Scientist: The target is a serine kinase from Eubacteriales.

Target sequence: MITKTISLNTIVDVKEFVNIVARYDFEVDLVSGRYHIDGKSIMGIFSLDLSKPIKMEIHSDDCDAFLKEIQRFIVE

Starting minibinder sequence: SNRARRAARLIQAAADELARRGLDEPAANLRRAIAQGGEEADEEFPRMFFESLKREMPDFPPEVIEEFERGS

Structure prediction before any mutation:
């Protein structure tokens, strides 16, 4: 499992993120506050406080291509 | 356009229903999306949103979803 911190600031960011995650078969979870949701779920993402960084849990050890595609959303 | 106005109304109706169910944060986020959406919040985002809603909340009023899927 790989963990990253991301920021999804706009509706376009959410749309693009979900479109990317949906192309991969491994699980991606998003965690913020009390919420632990499926990163493929646009309804779940809108339950999160998008003004704050979000923890992303990637349930794969082989996700380099995915990480490259979502790199612009990663914050450090 | 009539499609954009129809899509905006349907998303607003969905936001109102989420708020009635006590899901205030999703409702606020969705209302913000409507306000930001102008002409660029056209067909793709509402389609993705309602597909997610149908999958995630199957007890959500289906007439809202069916009305959007029929188009303008």

Colleague: Every structure and effect here is a prediction, with no binding measurements behind it.

Scientist: What does E44R, in the binder's third helix, do?

Colleague: It is expected to hurt. In the parent, Glu44 lies against target Lys15 and forms a salt bridge with it, whereas the mutant cannot be placed reliably on the target. Arginine reverses the charge, probably turning an attraction into a repulsion.

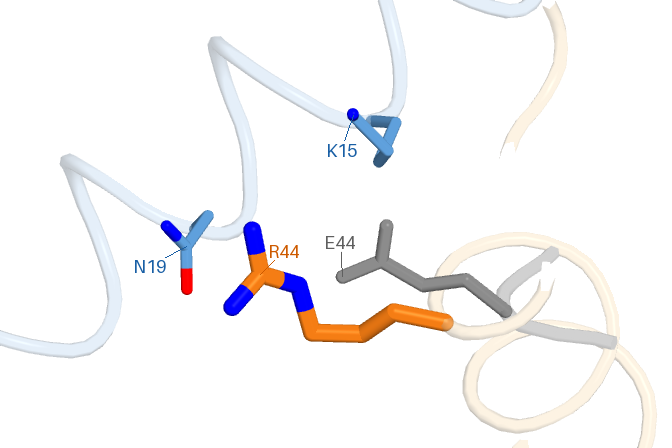
E44R beside target Lys15 and Asn19, with the old side chain gray, the new one orange and target residues blue. In every panel, a dashed line is a polar contact in that particular model; a bond that most other predictions lack is treated as absent in the text.

Scientist: And S52V, farther along that helix?

Colleague: It ranks lower. Binder Ser52 touches target Ile42 and hydrogen-bonds to the backbone of target Met43. Valine has no hydroxyl and adds a branch close to the helix. Either could matter, but the mutant's binding geometry is too uncertain to tell.

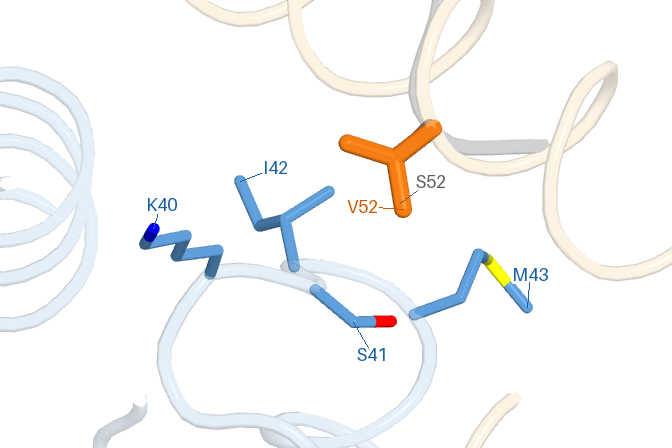
S52V laid onto the parent's pose, near target Ser41, Ile42 and Met43.

Scientist: How about F45Y, also in helix 3?

Colleague: That is expected to reduce affinity. Binder Phe45 sits among target Ile11, Ile42 and Phe46, and with tyrosine no dependable arrangement emerges. The added hydroxyl may be hard to bury in such nonpolar surroundings.

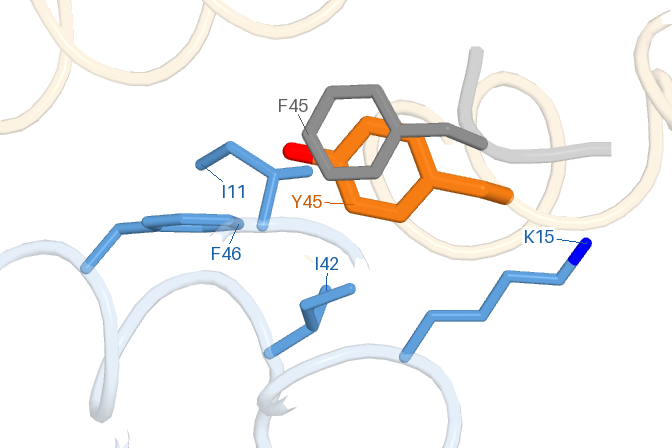
F45Y with target Ile11, Lys15, Ile42 and Phe46.

Scientist: What happens with N29F in helix 2?

Colleague: The mutant ranks lower. Binder Asn29 rests on target Phe46 and hydrogen-bonds to the target backbone at Phe46 and Leu48. A phenyl ring cannot make those bonds and may be too large, though its placement is unresolved.

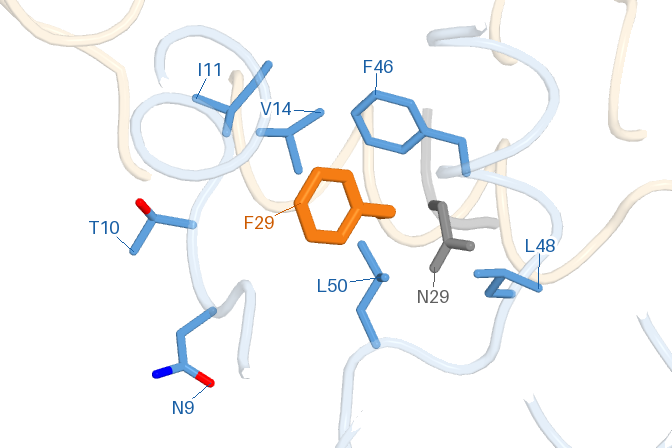
N29F near target Ile11, Phe46, Leu48 and Leu50.

Scientist: Suppose P26H in helix 2 comes with M48W and L53T in helix 3.

Colleague: Together they are expected to hurt. In the parent, Pro26 only grazes target Phe46 and Ser47, Met48 lies among target Lys15, Val18, Asn19 and Ile42, and Leu53 meets target Met43. The mutant has no trustworthy bound structure, and the blame cannot be assigned to any one substitution.

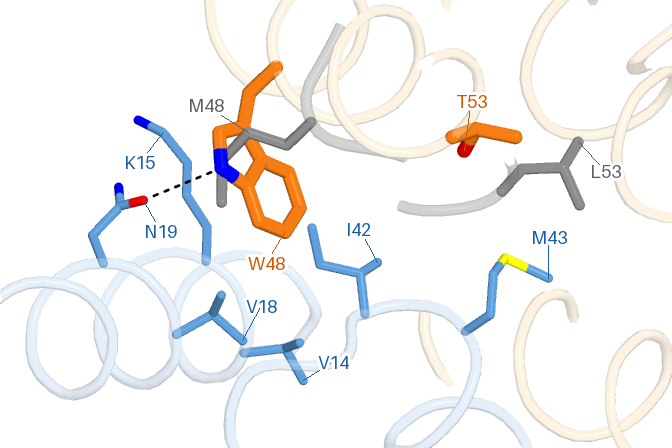
M48W and L53T with target Lys15, Val18, Asn19, Ile42 and Met43.

Scientist: What about E25Y in helix 2?

Colleague: It ranks about level, so the starting design remains the parent. Binder Glu25 hydrogen-bonds to target Tyr35, while the new tyrosine leans on target Ser47 and Asp49. Binder Pro26 and Asn29 gain packing against target Phe46 and Leu50, respectively, but binder Glu56 loses its packing against target Met43. The exchanges seem to cancel.

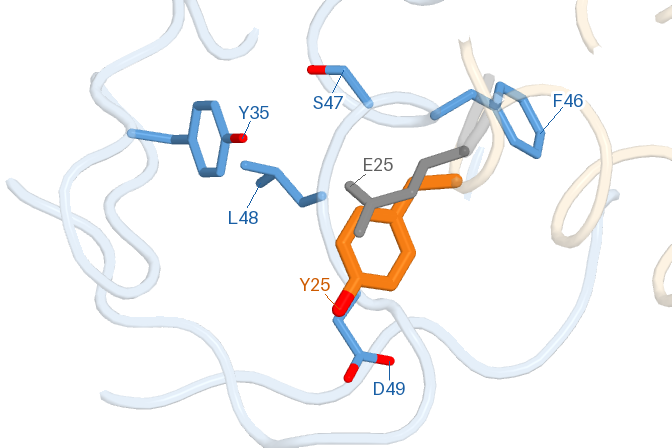
E25Y with target Tyr35, Ser47 and Asp49.

Scientist: And M48S alone, in helix 3?

Colleague: Affinity is expected to fall. Serine is probably too short and polar to cover the target surface around Val18 and Ile42 as methionine does, although there is no reliable pose to confirm that.

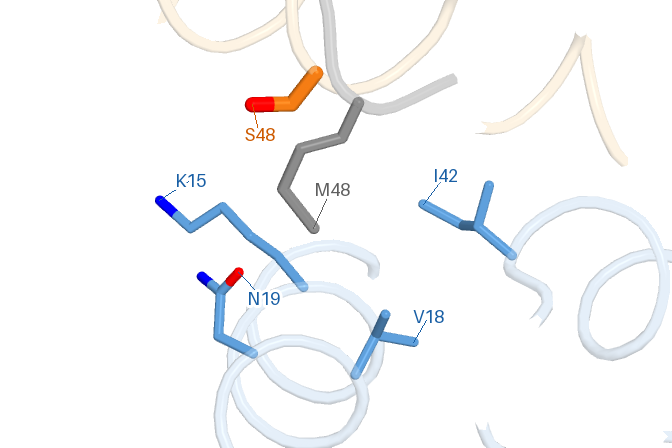
M48S laid onto the parent's pose, with target Lys15, Val18, Asn19 and Ile42.

Scientist: How does S52T fare?

Colleague: It ranks lower, and its position on the target is uncertain. Threonine keeps a hydroxyl that could in principle bond to the target's Met43 backbone, as serine does. Like valine, though, it branches near the main chain, which suggests that shape matters here too.

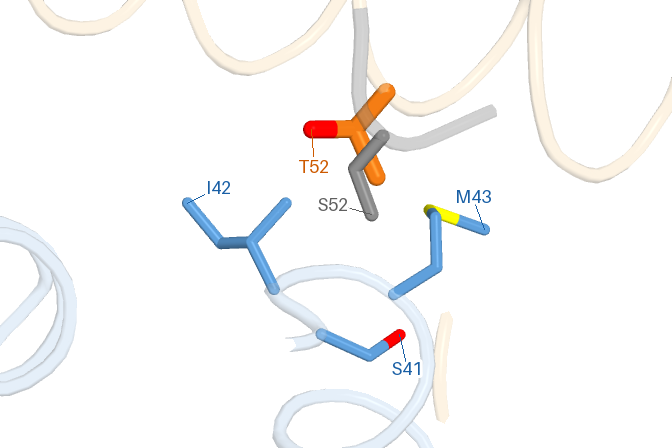
S52T beside target Ser41, Ile42 and Met43.

Scientist: What about E25Q, N29S and Q36N together, all in helix 2?

Colleague: This mutant ranks far higher and becomes the parent. Binder Gln25 gives up glutamate's bond to target Tyr35 and settles against target Leu48 and Asp49. Binder Ser29 keeps the packing on target Phe46 and the bond to the Leu48 backbone, loses the bond to the Phe46 backbone, and adds contact with target Leu50. Binder Asn36 hydrogen-bonds to the target's Asn9 backbone, where glutamine had no lasting contact. Binder Arg32 and Ala33 also reach target Ser51 and Thr10, respectively. The helix may seat more closely, but no single substitution can take the credit.

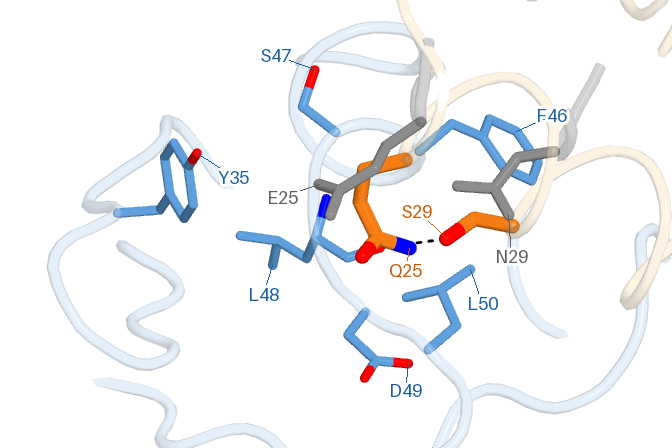
N29S and E25Q with target Tyr35, Phe46, Leu48, Asp49 and Leu50.

Scientist: On that parent, what does S52E do in helix 3?

Colleague: It is expected to hurt. Glutamate keeps serine's contacts, adds packing against target Ser41 and Met43, and hydrogen-bonds to target Ser41 and the Ile42 backbone. Other contacts appear too, while binder Glu56 loses its bond to target Ser41 and binder Phe49 leaves target Ile42. The contacts alone don't explain the drop, though confining a charge near Glu56 could be costly.

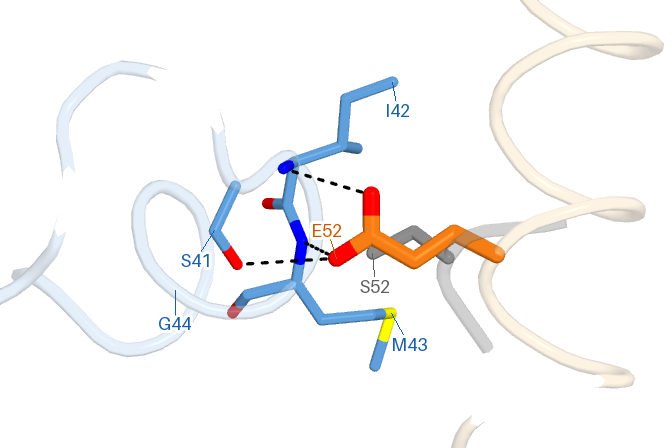
S52E with target Ser41, Ile42, Met43 and Gly44.

Scientist: And M48R, a turn away?

Colleague: That is expected to reduce affinity sharply, and no convincing complex is predicted. Arginine would bring a positive charge to where methionine touches target Lys15 and the nonpolar Val18 and Ile42, plausibly a poor match for all of them.

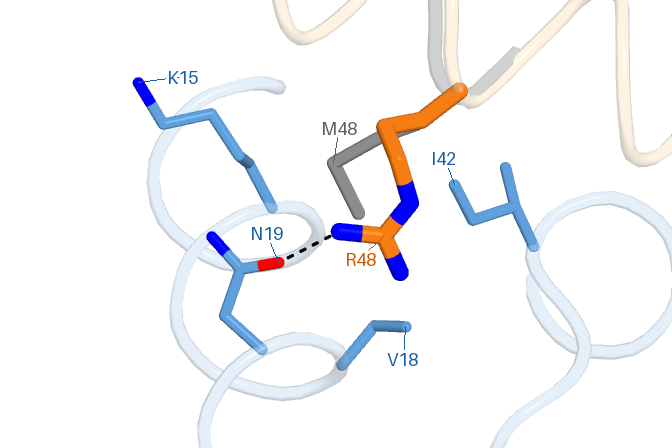
M48R with target Lys15, Val18, Asn19 and Ile42.

Scientist: What does S29L do in helix 2?

Colleague: It ranks far lower. Binder Ser29 fits against target Phe46 and Leu50 while bonding to the Leu48 backbone. Leucine, like phenylalanine earlier, leaves the binding mode unsettled, suggesting that this spot needs a small polar side chain.

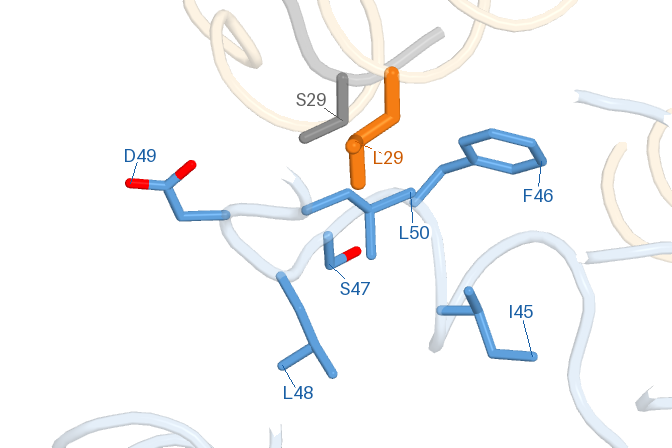
S29L laid onto the parent's pose, near target Phe46, Leu48 and Leu50.

Scientist: How about G37S, in the same helix?

Colleague: It is expected to enhance affinity and is carried forward. Binder Gly37 hardly reaches target Thr10, whereas serine touches target Ile11 and hydrogen-bonds to its backbone, probably anchoring this part of the helix. Binder Ala33, Asn36 and Asp42 gain contact with target Phe46, Thr10 and Lys15, respectively, although binder Phe45 loses target Ile42.

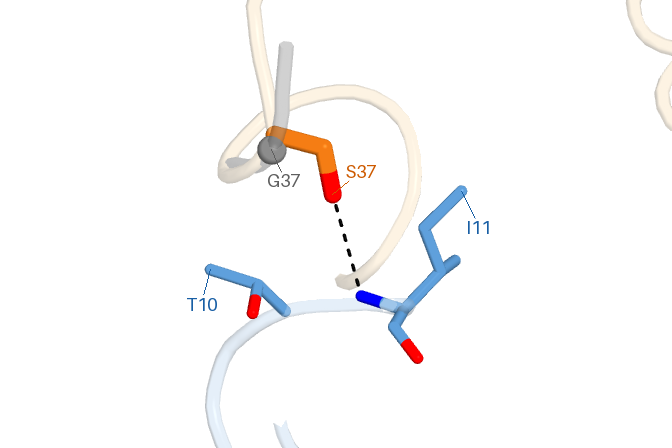
G37S beside target Thr10 and Ile11.

Scientist: Now take L30S and R32V in helix 2, with M48Y in helix 3.

Colleague: The combination ranks far below the parent. There, Leu30 touches target Phe46, Arg32 meets target Ser51 and bonds to the target's Leu50 backbone, and Met48 covers the patch around target Val18. All of that is put at risk at once, and without a credible mutant structure or these substitutions taken singly, the causes cannot be separated.

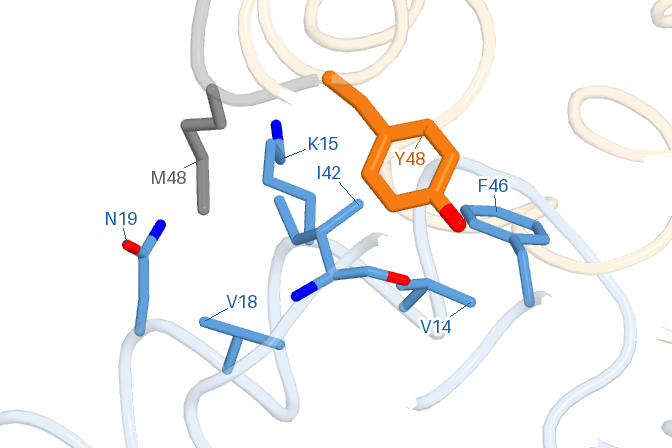
M48Y laid onto the parent's pose, with target Lys15, Val18, Asn19 and Ile42.

Scientist: What about P26I, early in helix 2?

Colleague: It ranks higher, giving a new parent. Proline touches target Ser47, while isoleucine reaches target Phe46 as well, plausibly covering the ring with more nonpolar surface. Binder Gln25 gains packing against target Ser47, and binder Ser52 against target Met43. Meanwhile, binder Ala33 loses target Phe46, and binder Met48 loses target Ile42.

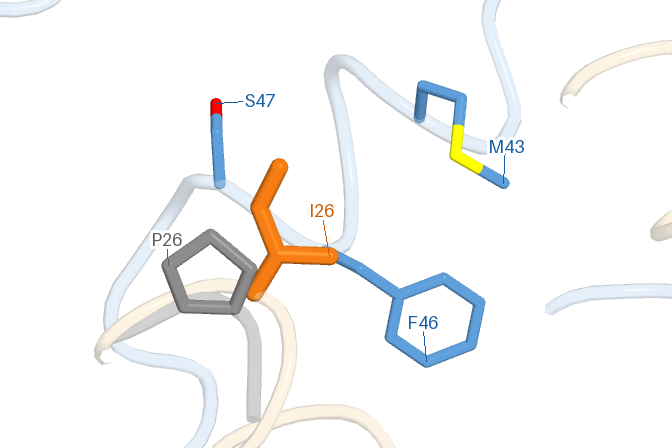
P26I with target Met43, Phe46 and Ser47.

Scientist: How does S52E behave with Ile26 in the binder?

Colleague: It ranks lower than this parent. Glutamate again adds hydrogen bonds to target Ser41 and the Ile42 backbone, and binder Leu18 and Ile26 pick up target Met43. However, binder Glu56 loses its hold on target Ser41 and Met43, so the glutamates may be competing for one site.

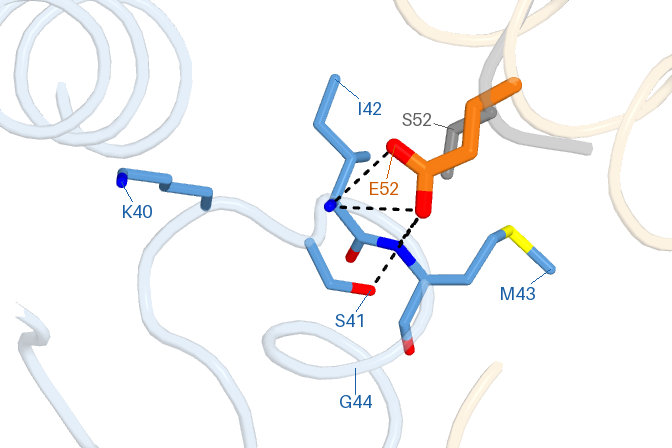
S52E near target Lys40, Ser41, Ile42 and Met43.

Scientist: And L30S and N36E in helix 2, with E44W in helix 3?

Colleague: They are expected to hurt badly. Binder Ser30 still touches target Phe46. Binder Glu36 trades asparagine's contacts with target Asn9 and Thr10 for packing and a backbone bond at target Ile11. Binder Trp44 lies on target Lys15 and Asn19 but lacks glutamate's hydrogen bond to Asn19. Despite some new packing elsewhere, binder Gln25 loses target Asp49, and binder Ser29 loses target Leu50 and its bond to the Leu48 backbone. A looser fit along that target loop may contribute, but no substitution is isolated.

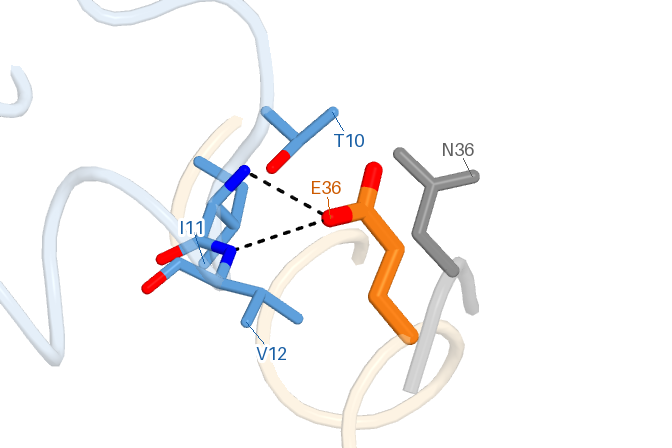
N36E with the parent laid onto the new pose, beside target Thr10, Ile11 and Val12.

Scientist: What does L30I do alone?

Colleague: It is expected to help, and it is kept. Leucine and isoleucine both contact target Phe46, but now binder Ala33 and Phe49 do too, while binder Gln25 loses target Ser47. Moving the branch may let helices 2 and 3 close more snugly around the ring.

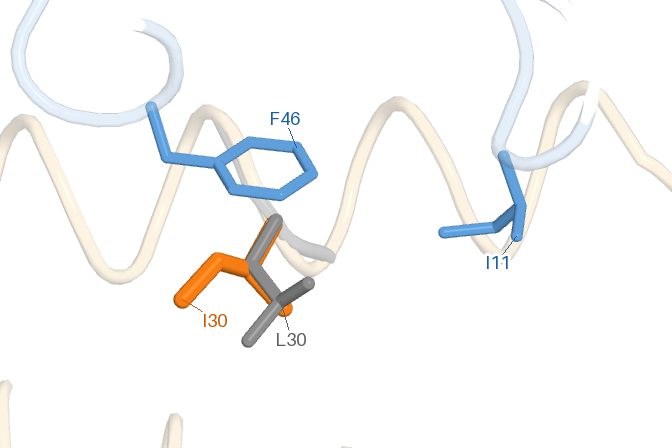
L30I with target Ile11 and Phe46.

Scientist: And S52E on the parent carrying Ile30?

Colleague: It is again expected to reduce affinity, so serine stays. Glutamate makes the same extra bonds to target Ser41 and the Ile42 backbone, while binder Glu56 again loses its Ser41 bond and binder Phe49 comes off target Phe46. Extra bonds at one position need not improve the whole interface.

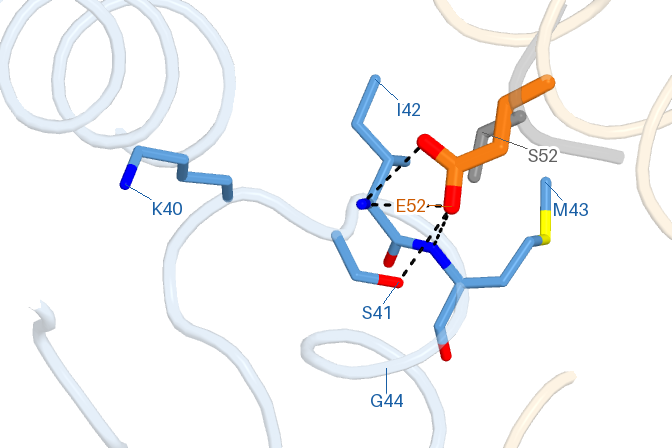
S52E beside target Ser41, Ile42, Met43 and Gly44.

Scientist: Which design ranks highest overall?

Colleague: The one carrying E25Q, P26I, N29S, L30I, Q36N and G37S. It ranks far higher than the start, and its interface is predicted with confidence.

Final sequence: SNRARRAARLIQAAADELARRGLDQIAASIRRAIANSGEEADEEFPRMFFESLKREMPDFPPEVIEEFERGS

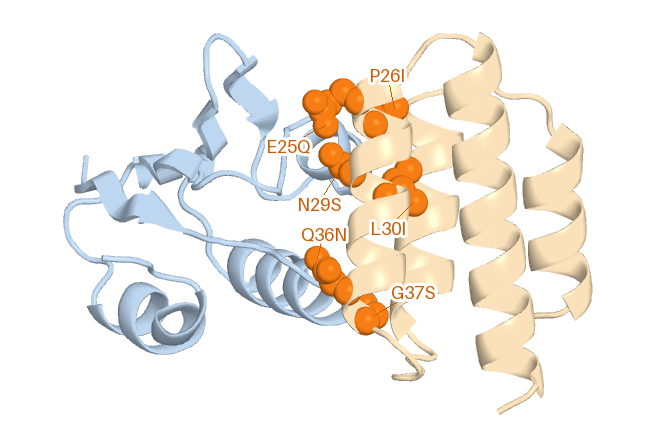
The final complex, with the target pale blue, the binder pale orange and side chains that differ from the start as orange spheres.

Scientist: So what does this target want from a binder?

Colleague: The predictions favor nonpolar cover for target Ile11, Ile42, Met43 and Phe46, bordered by hydrogen bonds to the target's backbone. On binder helix 2, that means isoleucines at 26 and 30 against target Phe46, and small polar residues for the backbone bonds: Ser29, Asn36 and Ser37. The gains from Gln25, Ser29 and Asn36 are seen only as a group.

On binder helix 3, they favor keeping Phe45, the flexible nonpolar Met48 and the compact Ser52, with Phe49 and Leu53 against target Met43, Glu44 near target Lys15, and Glu56 bonded to target Ser41. They disfavor bulky nonpolar residues at binder position 29, a positive charge at 44, a ring hydroxyl at 45, short polar or positively charged residues at 48, and branched or acidic ones at 52.